# Designing a nanobody against a creatinase N-terminal domain-containing protein

The target is a creatinase N-terminal domain-containing protein from a marine sediment metagenome.

Target sequence: MTTTRQDIRRWIIEGIERGATHVVIMCDTFDYEDYPVYIMPGEDPRDKASHENMQRPMECYDLRMDIDAQLNERRANHWDM

Starting nanobody, numbered sequentially rather than by an antibody scheme: EVQLVESGGGLVQTGGSLRLSCTASGSPISLYRMGWYRQVPGTQYELVAGINPRGQIKYEDSVKGRFTISRDNAKNTLYLQMNSLKPEDTGMYYCAGLYKEIGSYSWGQGTQVTVSS

This is the structural model for those sequences.
């Protein structure tokens, strides 16, 4: 139910394996379940972070930057292409 | 990608009933968090009823006990049974779905419900 740093690290590893440039942590406010959205090269993470249909973007990790530093931030907001 | 098409709207008298259908193609709706939304022109749309893949259901307070959301996975169709309709239920009703594995979502084009006094 509650998203942990271990959950986020697991999603980051999956994003790296997929070749993503970013992972956006989304929340479905229907059931408050967080889920990852993987941003592929050439895609803009801001385009994928929709508030429609009870969705809320929570964080964005840039997989091309230092991962541990981002995980130590209070909230990751790395939205630049 | 999932495509959603609503049907079943129309004109009905207060106290009447309607059943809305949302037929999906391109992906099984059992994988989606599905919902019915409504909008009166000039207002924000609001969730009427929703169901997620685990079967959790939520209703907007003003429709509890009158409306029932259900799905038929074999027909890939979401339903909204609307009983004891009131004029304030008038609006455009939309079906929407969210597939959380990839963040994909879709909206239908809507179906008009008009409840006369």
């Amino acid at each position: 139910m509650t998203t942990t740093r271990q959950d986020i690290r697991r999603w980051i590893i999956e994003g790296i394996e997929r070749g993503a440039t970013h992972v956006v942590i989304m929340c479905d406010t229907f059931d408050y379940e967080d889920y990852p959205v993987y941003i592929m090269p050439g895609e803009d993470p801001r385009d994928k972070a929709s508030h429609e249909n009870m969705q809320r973007p929570m964080e964005c990790y840039d997989l091309r930057m230092d991962i541990d530093a981002q995980l130590n931030e209070r909230r990751a907001n790395h939205w630049d292409m | 990608e999932v495509q959603l098409v609503e049907s079943g709207g129309g004109l009905v008298q207060t106290g009447g009933s309607l059943r809305l259908s949302c037929t999906a193609s391109g992906s099984p709706i059992s994988l989606y968090r599905m919902g019915w939304y409504r909008q009166v022109p000039g207002t924000q749309y609001e969730l009427v009823a929703g169901i997620n893949p685990r079967g959790q259901i939520k209703y907007e307070d003003s429709v509890k006990g009158r409306f029932t959301i259900s799905r038929d996975n074999a027909k890939n169709t979401l339903y909204l049974q609307m009983n004891s309709l009131k004029p304030e239920d008038t609006g455009m009703y939309y079906c929407a779905g969210l597939y959380k594995e990839i963040g994909s979502y879709s909206w239908g084009q809507g179906t008009q419900v008009t409840v006369s006094s």

All structures and outcomes here come from computation, and none has been measured.

## The CDR loops and the target surface around D28 and F30

Round 1 makes K100R and G103D in the binder's CDR3. K100 lies against target D28 and Y35 and forms salt bridges with D28, D31 and E33, while G103 grazes target Y35, V37 and Q55. For this variant, predicted affinity declines sharply. No reliable binding pose emerges, so contacts cannot explain the loss, and the starting sequence remains the working design.

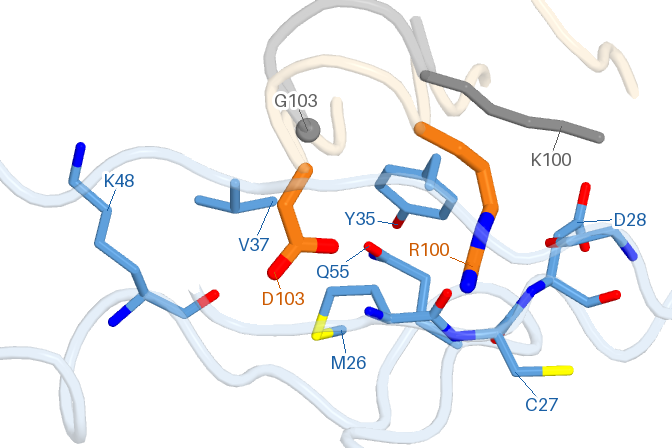
K100R and G103D laid onto the earlier pose near target D28, E33, Y35 and V37, with old side chains gray, new ones orange and target residues blue. These views use one predicted model apiece and draw its polar contacts as dashes; the discussion ignores those that don't recur across predictions.

Round 2 makes G50N and R54G in CDR2. G50 has only marginal contact with target F30, whereas R54 pairs with target D31 and E33. The prediction marks these mutations as strongly affinity-reducing. The variant cannot be placed with confidence. Removing a positive charge from an acidic patch is a plausible cause, though N50 may contribute.

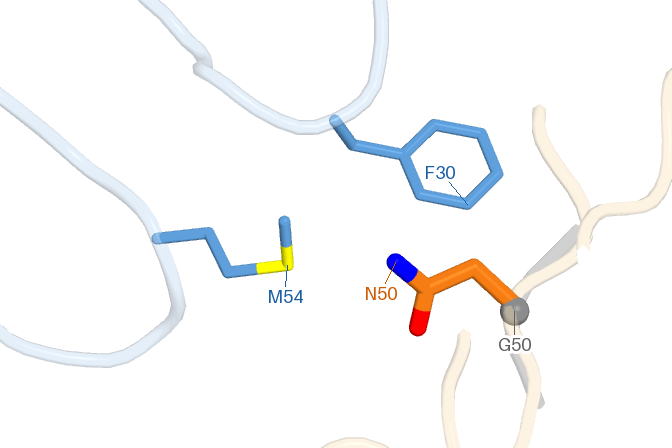
G50N overlaid on the earlier pose, beside target F30 and M54.

Round 3 combines K100R with G103S, again replacing the lysine at the target's acidic patch and the glycine near target V37. Once these are introduced, the nanobody is predicted to become a weaker binder. R100 keeps the lysine's contacts, and S103 rests against target V37, so the loss has no obvious source. Only position 103 differs from round 1, which suggests that serine is tolerated better than aspartate near this acidic surface.

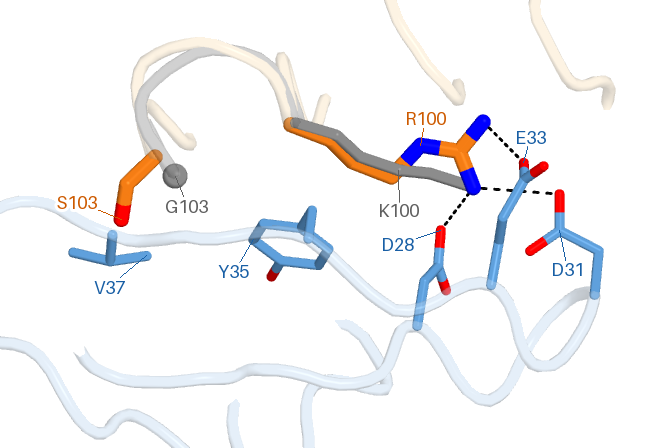
K100R and G103S with target D28, D31, E33, Y35 and V37.

Round 4 makes R33K in CDR1 and K58F in CDR2. R33 forms a salt bridge with target D28, lies against F30 and N53, and hydrogen-bonds to the side chain and backbone of N53. Binder K58 contacts target F30 and hydrogen-bonds to its backbone. This variant is expected to bind far more weakly than the working design. Its pose is uncertain, but lysine has fewer hydrogen-bond donors than arginine and a phenyl ring has none, so either mutation could cost polar contacts.

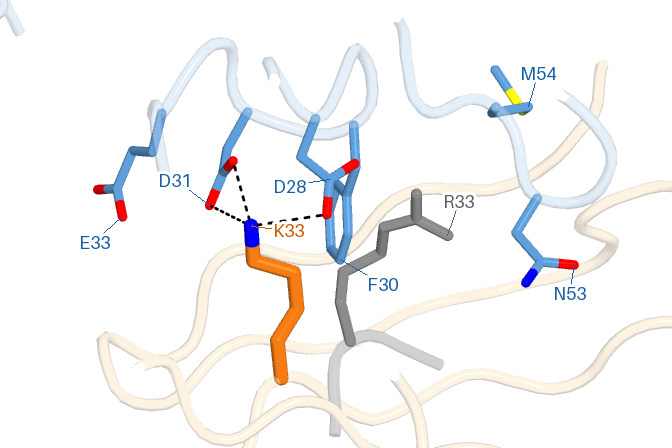
R33K among target D28, F30 and N53.

Round 5 makes L98S and K100V in CDR3. L98 nestles against target D28, Y35 and Q55, and K100 pairs with the acidic patch. Modelled binding is much weaker than that of the working design. There is no dependable pose to inspect, but losing nonpolar bulk and a positive charge together is a likely burden.

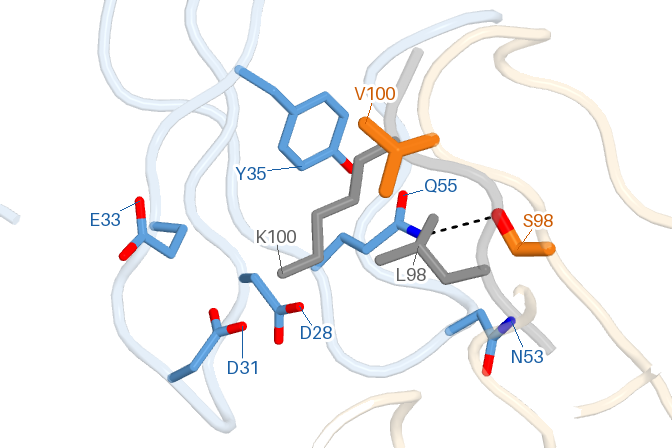
L98S and K100V near target D28, D31, E33, Y35 and Q55.

Round 6 replaces two CDR3 glycines through G97M and G103I. The backbone of G97 hydrogen-bonds to target N53, and G103 skims target Y35, V37 and Q55. Predicted affinity falls steeply. No convincing complex forms in the model, perhaps because the added side chains crowd the loop or restrict its backbone.

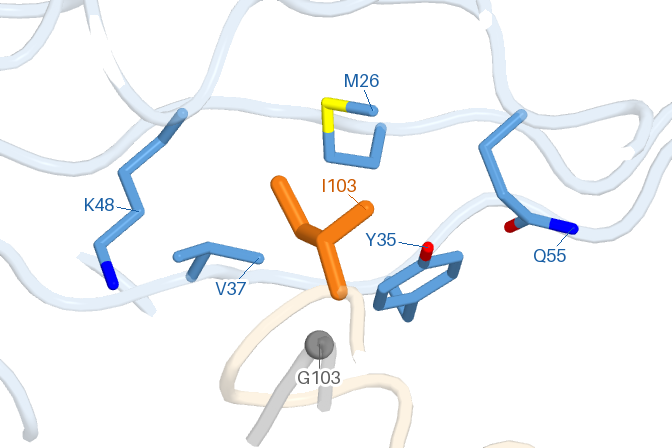
G103I beside target Y35, V37 and Q55.

Round 7 pairs G50H, at the edge of target F30, with L98V, which shortens the leucine touching target D28, Y35 and Q55. The pair is computed to be strongly affinity-reducing. The binding geometry is unresolved; histidine may be too bulky, valine may reach too little, or both.

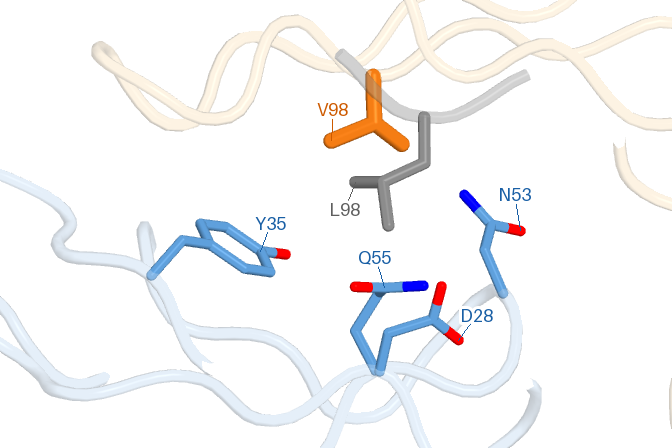
L98V with target D28, Y35, N53 and Q55.

Round 8 makes N52K in CDR2 and L98Q in CDR3. N52 leans on target F30 and hydrogen-bonds to D31, while L98 meets target D28, Y35 and Q55. With these mutations, the nanobody becomes a much weaker binder in the prediction. No trustworthy pose results. Lysine may be too long for the asparagine's hydrogen bond, and glutamine may be too polar for the leucine's site.

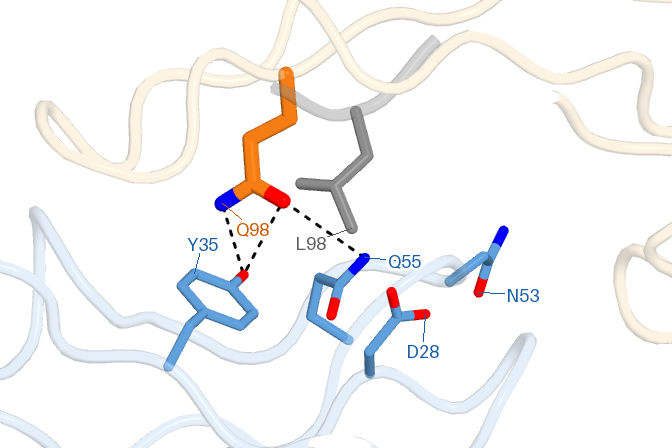
L98Q facing target D28, Y35, N53 and Q55.

Round 9 makes R33H and K100N. Both original residues form salt bridges with target D28; R33 also reaches target F30 and N53, and K100 reaches target D31, E33 and Y35. We expect far weaker binding than with the working design. The model finds no secure placement, plausibly because two largely neutral side chains now face the target's carboxylates.

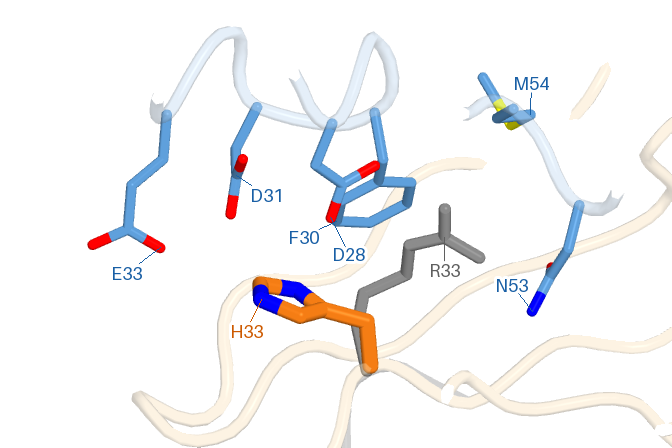
R33H superimposed on the earlier pose, near target D28, F30 and N53.

Round 10 makes R33Y and K58R. Both original residues touch target F30, and R33 also bonds to target D28 and N53. Computed binding is much weaker than that of the working design, and the pose is again uncertain. R58 preserves a positive charge while Y33 removes one, making position 33 the likelier cause, although neither mutation is tested alone.

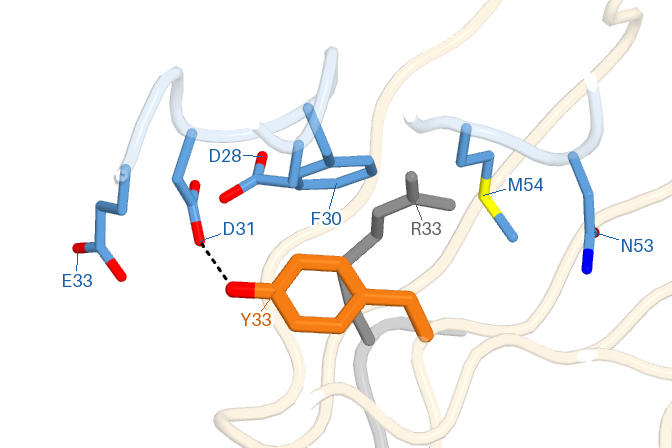
R33Y with target D28, F30 and N53.

## The CDR3 flanks and the CDR2 rim

Round 11 combines L98S with Y105R in CDR3. L98 contacts target D28, Y35 and Q55; Y105 hydrogen-bonds to target S50 and lies along S50 and E52. For this variant, predicted affinity drops greatly. No reliable pose is available. As in round 5, serine may leave the leucine's space unfilled, but the lost aromatic ring could also matter.

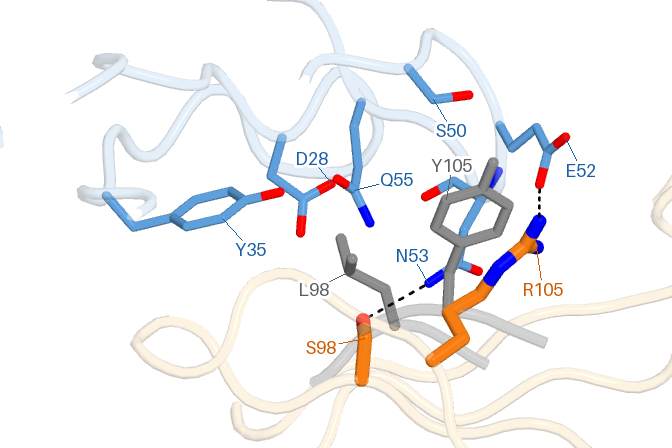
L98S and Y105R near target Y35, S50, E52 and Q55.

Round 12 makes Q56L in CDR2 and E101R in CDR3. Q56 only brushes target F30 and D31, and E101 scarcely reaches target P36. The prediction marks this pair as strongly affinity-enhancing, and both mutations enter the working design.

L56 now rests on target F30, and R101 forms a salt bridge with E14 on a target helix, despite the like charge of nearby target R18. Elsewhere, binder G103 gains a backbone-to-backbone hydrogen bond with target P36, binder Y105 meets target Q55, and binder R33 releases target N53. The charge reversal probably helps anchor CDR3, though the leucine's share is not separated here.

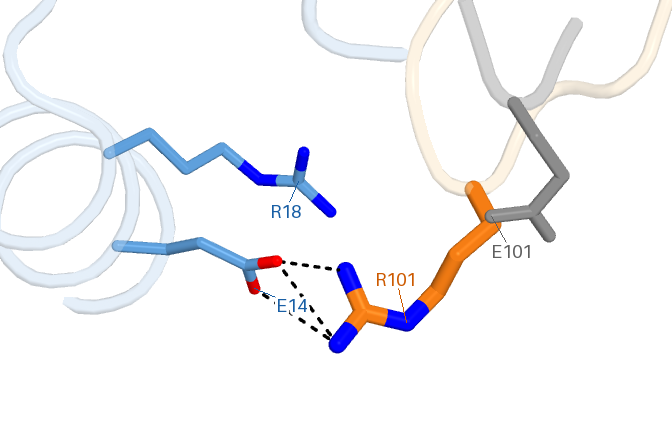
E101R beside target E14 and R18.

Round 13 makes P53V in CDR2 and Y105W in CDR3. Binder P53 has no persistent target contact, and Y105 now lies against target Q55. Once these are introduced, the nanobody is predicted to become a tighter binder, and both are carried forward. W105 covers target N53 as well as Q55, while binder V53 makes no lasting contact and L56 slips away from target F30. The broader indole ring is the likely benefit, although valine could act through loop shape.

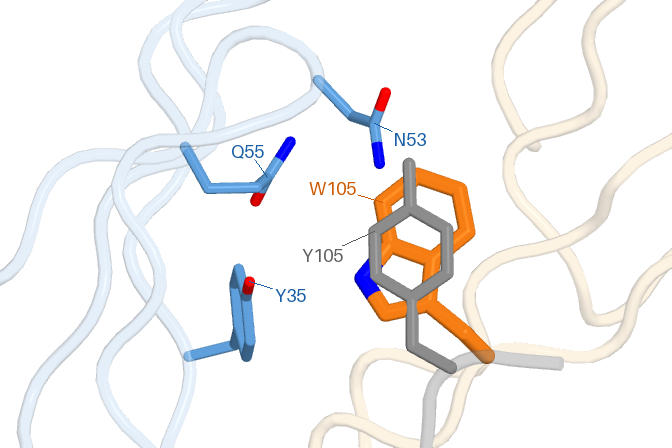
Y105W with target Y35, N53 and Q55.

Round 14 makes N52S and L98F. In the working design, N52 touches target F30 and hydrogen-bonds to D31, and L98 sits against target D28 and Y35. This variant is expected to bind far more weakly.

S52 keeps target F30 but loses the hydrogen bond, and F98 trades target D28 for Q55. Binder R33 and L56 gain some packing, but binder R54 loses its salt bridge to target D31, L47 leaves target M54, and I102 leaves target Y38. A looser hold on D31 and a shift caused by the larger ring are both plausible reasons.

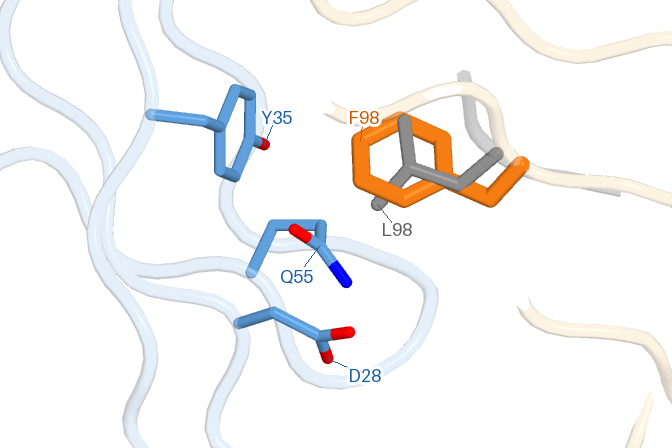
L98F among target D28, Y35 and Q55.

Round 15 restores two starting residues through R101E and W105Y. R101 pairs with target E14, and W105 covers target N53 and Q55. Modelled binding is much weaker than that of the working design.

E101 finds no steady partner, and Y105 returns to target S50 and E52. Binder R33 and Y37 regain hydrogen bonds to target N53, but CDR3 loses its bond to target P36 and its packing against target E33 and Y38. Since L56 and V53 remain, the advantage appears to depend on R101, W105 or both.

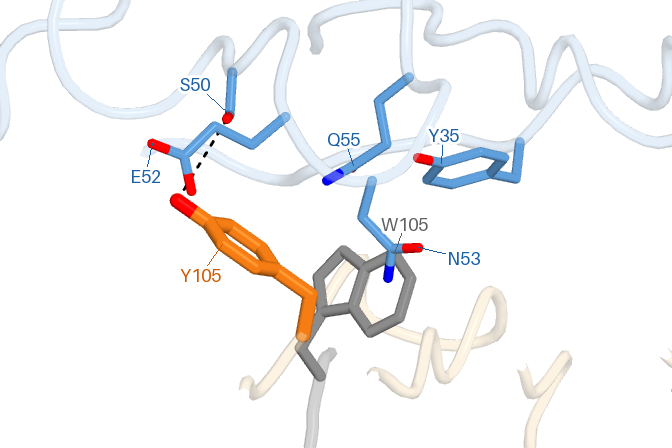
W105Y near target S50, E52, N53 and Q55.

Round 16 makes L56K and W105V. L56 is only lightly in touch with target F30 and D31, while W105 spans target N53 and Q55. Predicted affinity declines sharply. K56 merely grazes target F30, and V105 contacts target E52 and N53. Binder R33 re-engages target N53, but the CDR3 contacts with target P36 and Y38 disappear again. Both replacements of tryptophan share this pattern, suggesting that its ring helps position the loop.

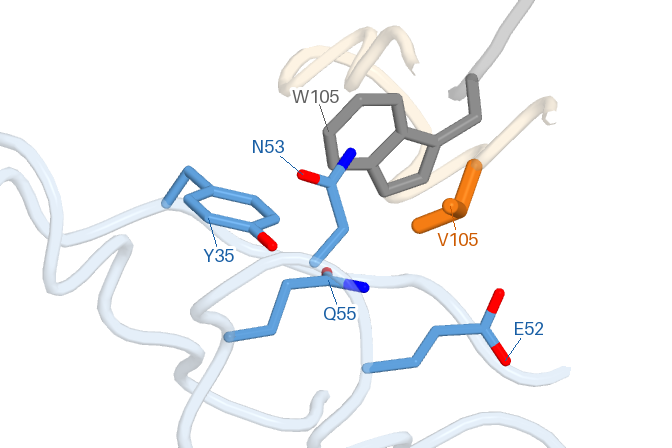
W105V with target Y35, E52, N53 and Q55.

## The CDR3 tip between target E14 and P36

Round 17 makes R101K and G103N. R101 holds the salt bridge to target E14, and G103 the backbone hydrogen bond to target P36. The pair is computed to be strongly affinity-reducing. Both interactions vanish: K101 only brushes target R18, and N103 presses against target Y35 and V37. Binder I102 also leaves target Y38. Positive charge alone may be insufficient at 101, or a side chain at 103 may displace the loop.

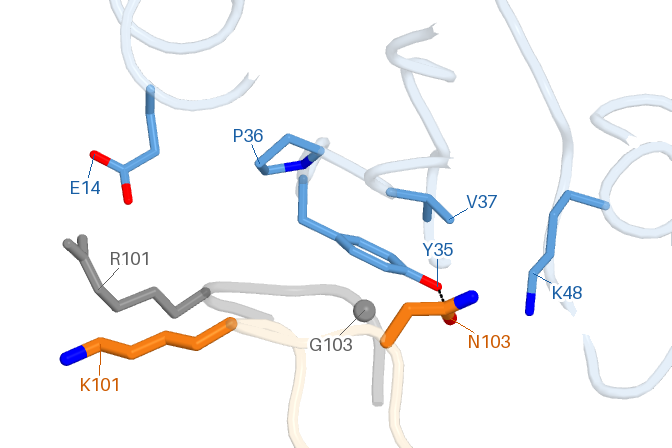
R101K and G103N near target E14, Y35, P36 and V37.

Round 18 makes R101H and G103Y, replacing the same partners of target E14 and P36. With these in place, the nanobody is predicted to be a far weaker binder. H101 has no stable contact, and Y103 lies on target Y35 and V37 without the backbone bond. Binder L98 loses target D28, and I102 loses target Y38. The added packing apparently cannot make up for the interactions lost.

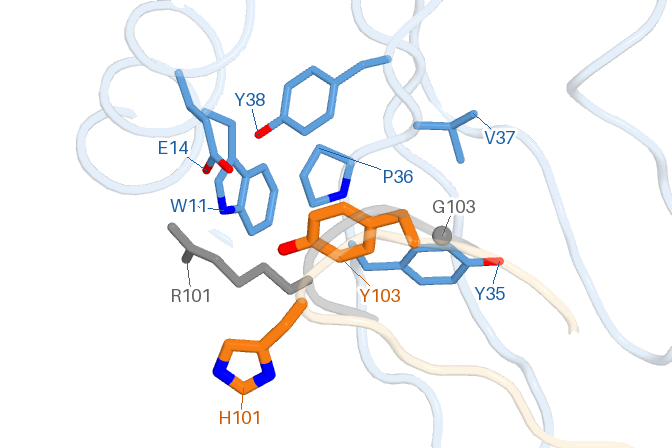
R101H and G103Y with target E14, Y35, P36, V37 and Y38.

## CDR2 at the acidic patch

Round 19 makes G50I and R54M. G50 sits at the fringe of target F30, and R54 forms salt bridges with target D31 and E33. Binding is expected to be far weaker than that of the working design.

I50 reaches target F30, but binder R33 and L47 lose that ring. Binder M54 has no steady contact, and N52 loses its hydrogen bond to target D31. New contacts from binder R33 and Y37 around target N53 apparently do not compensate. As in round 2, lost charge at 54 and crowding at 50 are both possible causes.

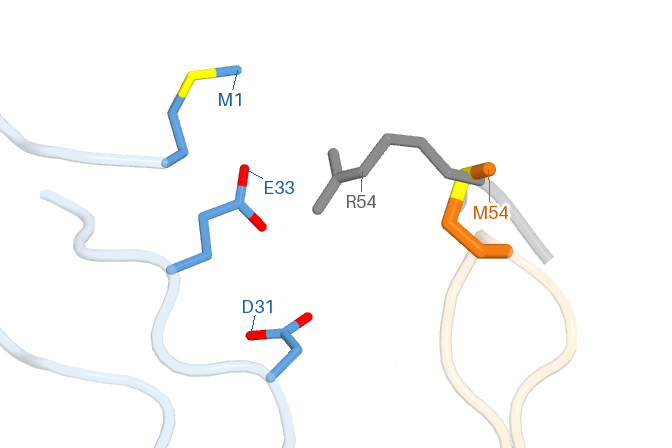
R54M beside target D31 and E33.

## What this target wants from a binder

The best design overall comes from round 13. It carries P53V, Q56L, E101R and Y105W, has a confidently modelled interface, and is predicted to bind far better than the starting nanobody.

Final sequence: EVQLVESGGGLVQTGGSLRLSCTASGSPISLYRMGWYRQVPGTQYELVAGINVRGLIKYEDSVKGRFTISRDNAKNTLYLQMNSLKPEDTGMYYCAGLYKRIGSWSWGQGTQVTVSS

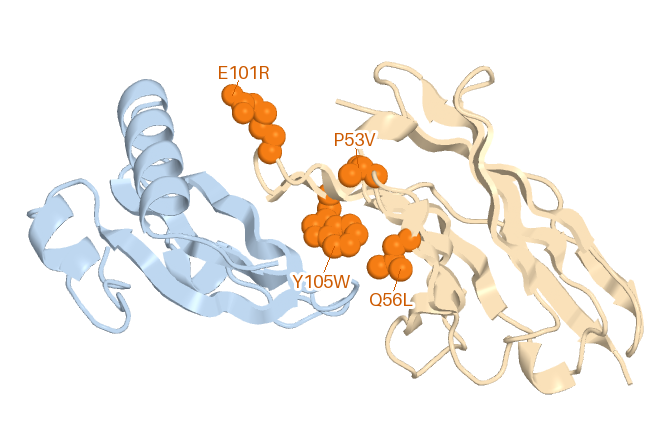
The whole final complex, with the target pale blue, the binder pale orange and the side chains that differ from the start as orange spheres.

The predictions favor positive side chains facing target D28, D31 and E33, supplied by binder R33, R54 and K100, with N52 adding a hydrogen bond. Binder R33, L47, N52 and K58 surround target F30. Leucine at binder position 98 suits the surface at target D28 and Y35.

Along CDR3, they favor arginine at 101 to reach target E14, glycine at 103 to let the backbone bond to target P36, and tryptophan at 105 to cover target N53 and Q55. Binder I102 and framework W107 add packing against target Y38 and N53, respectively. Binder V53 and L56 have no clear role in the final contacts.

The predictions disfavor removing the positive charges at the acidic patch, adding side chains at binder positions 50 or 103, swapping L98 for a smaller, polar or aromatic residue, and shrinking W105. Because the mutations come in pairs, these preferences for single positions remain inferences.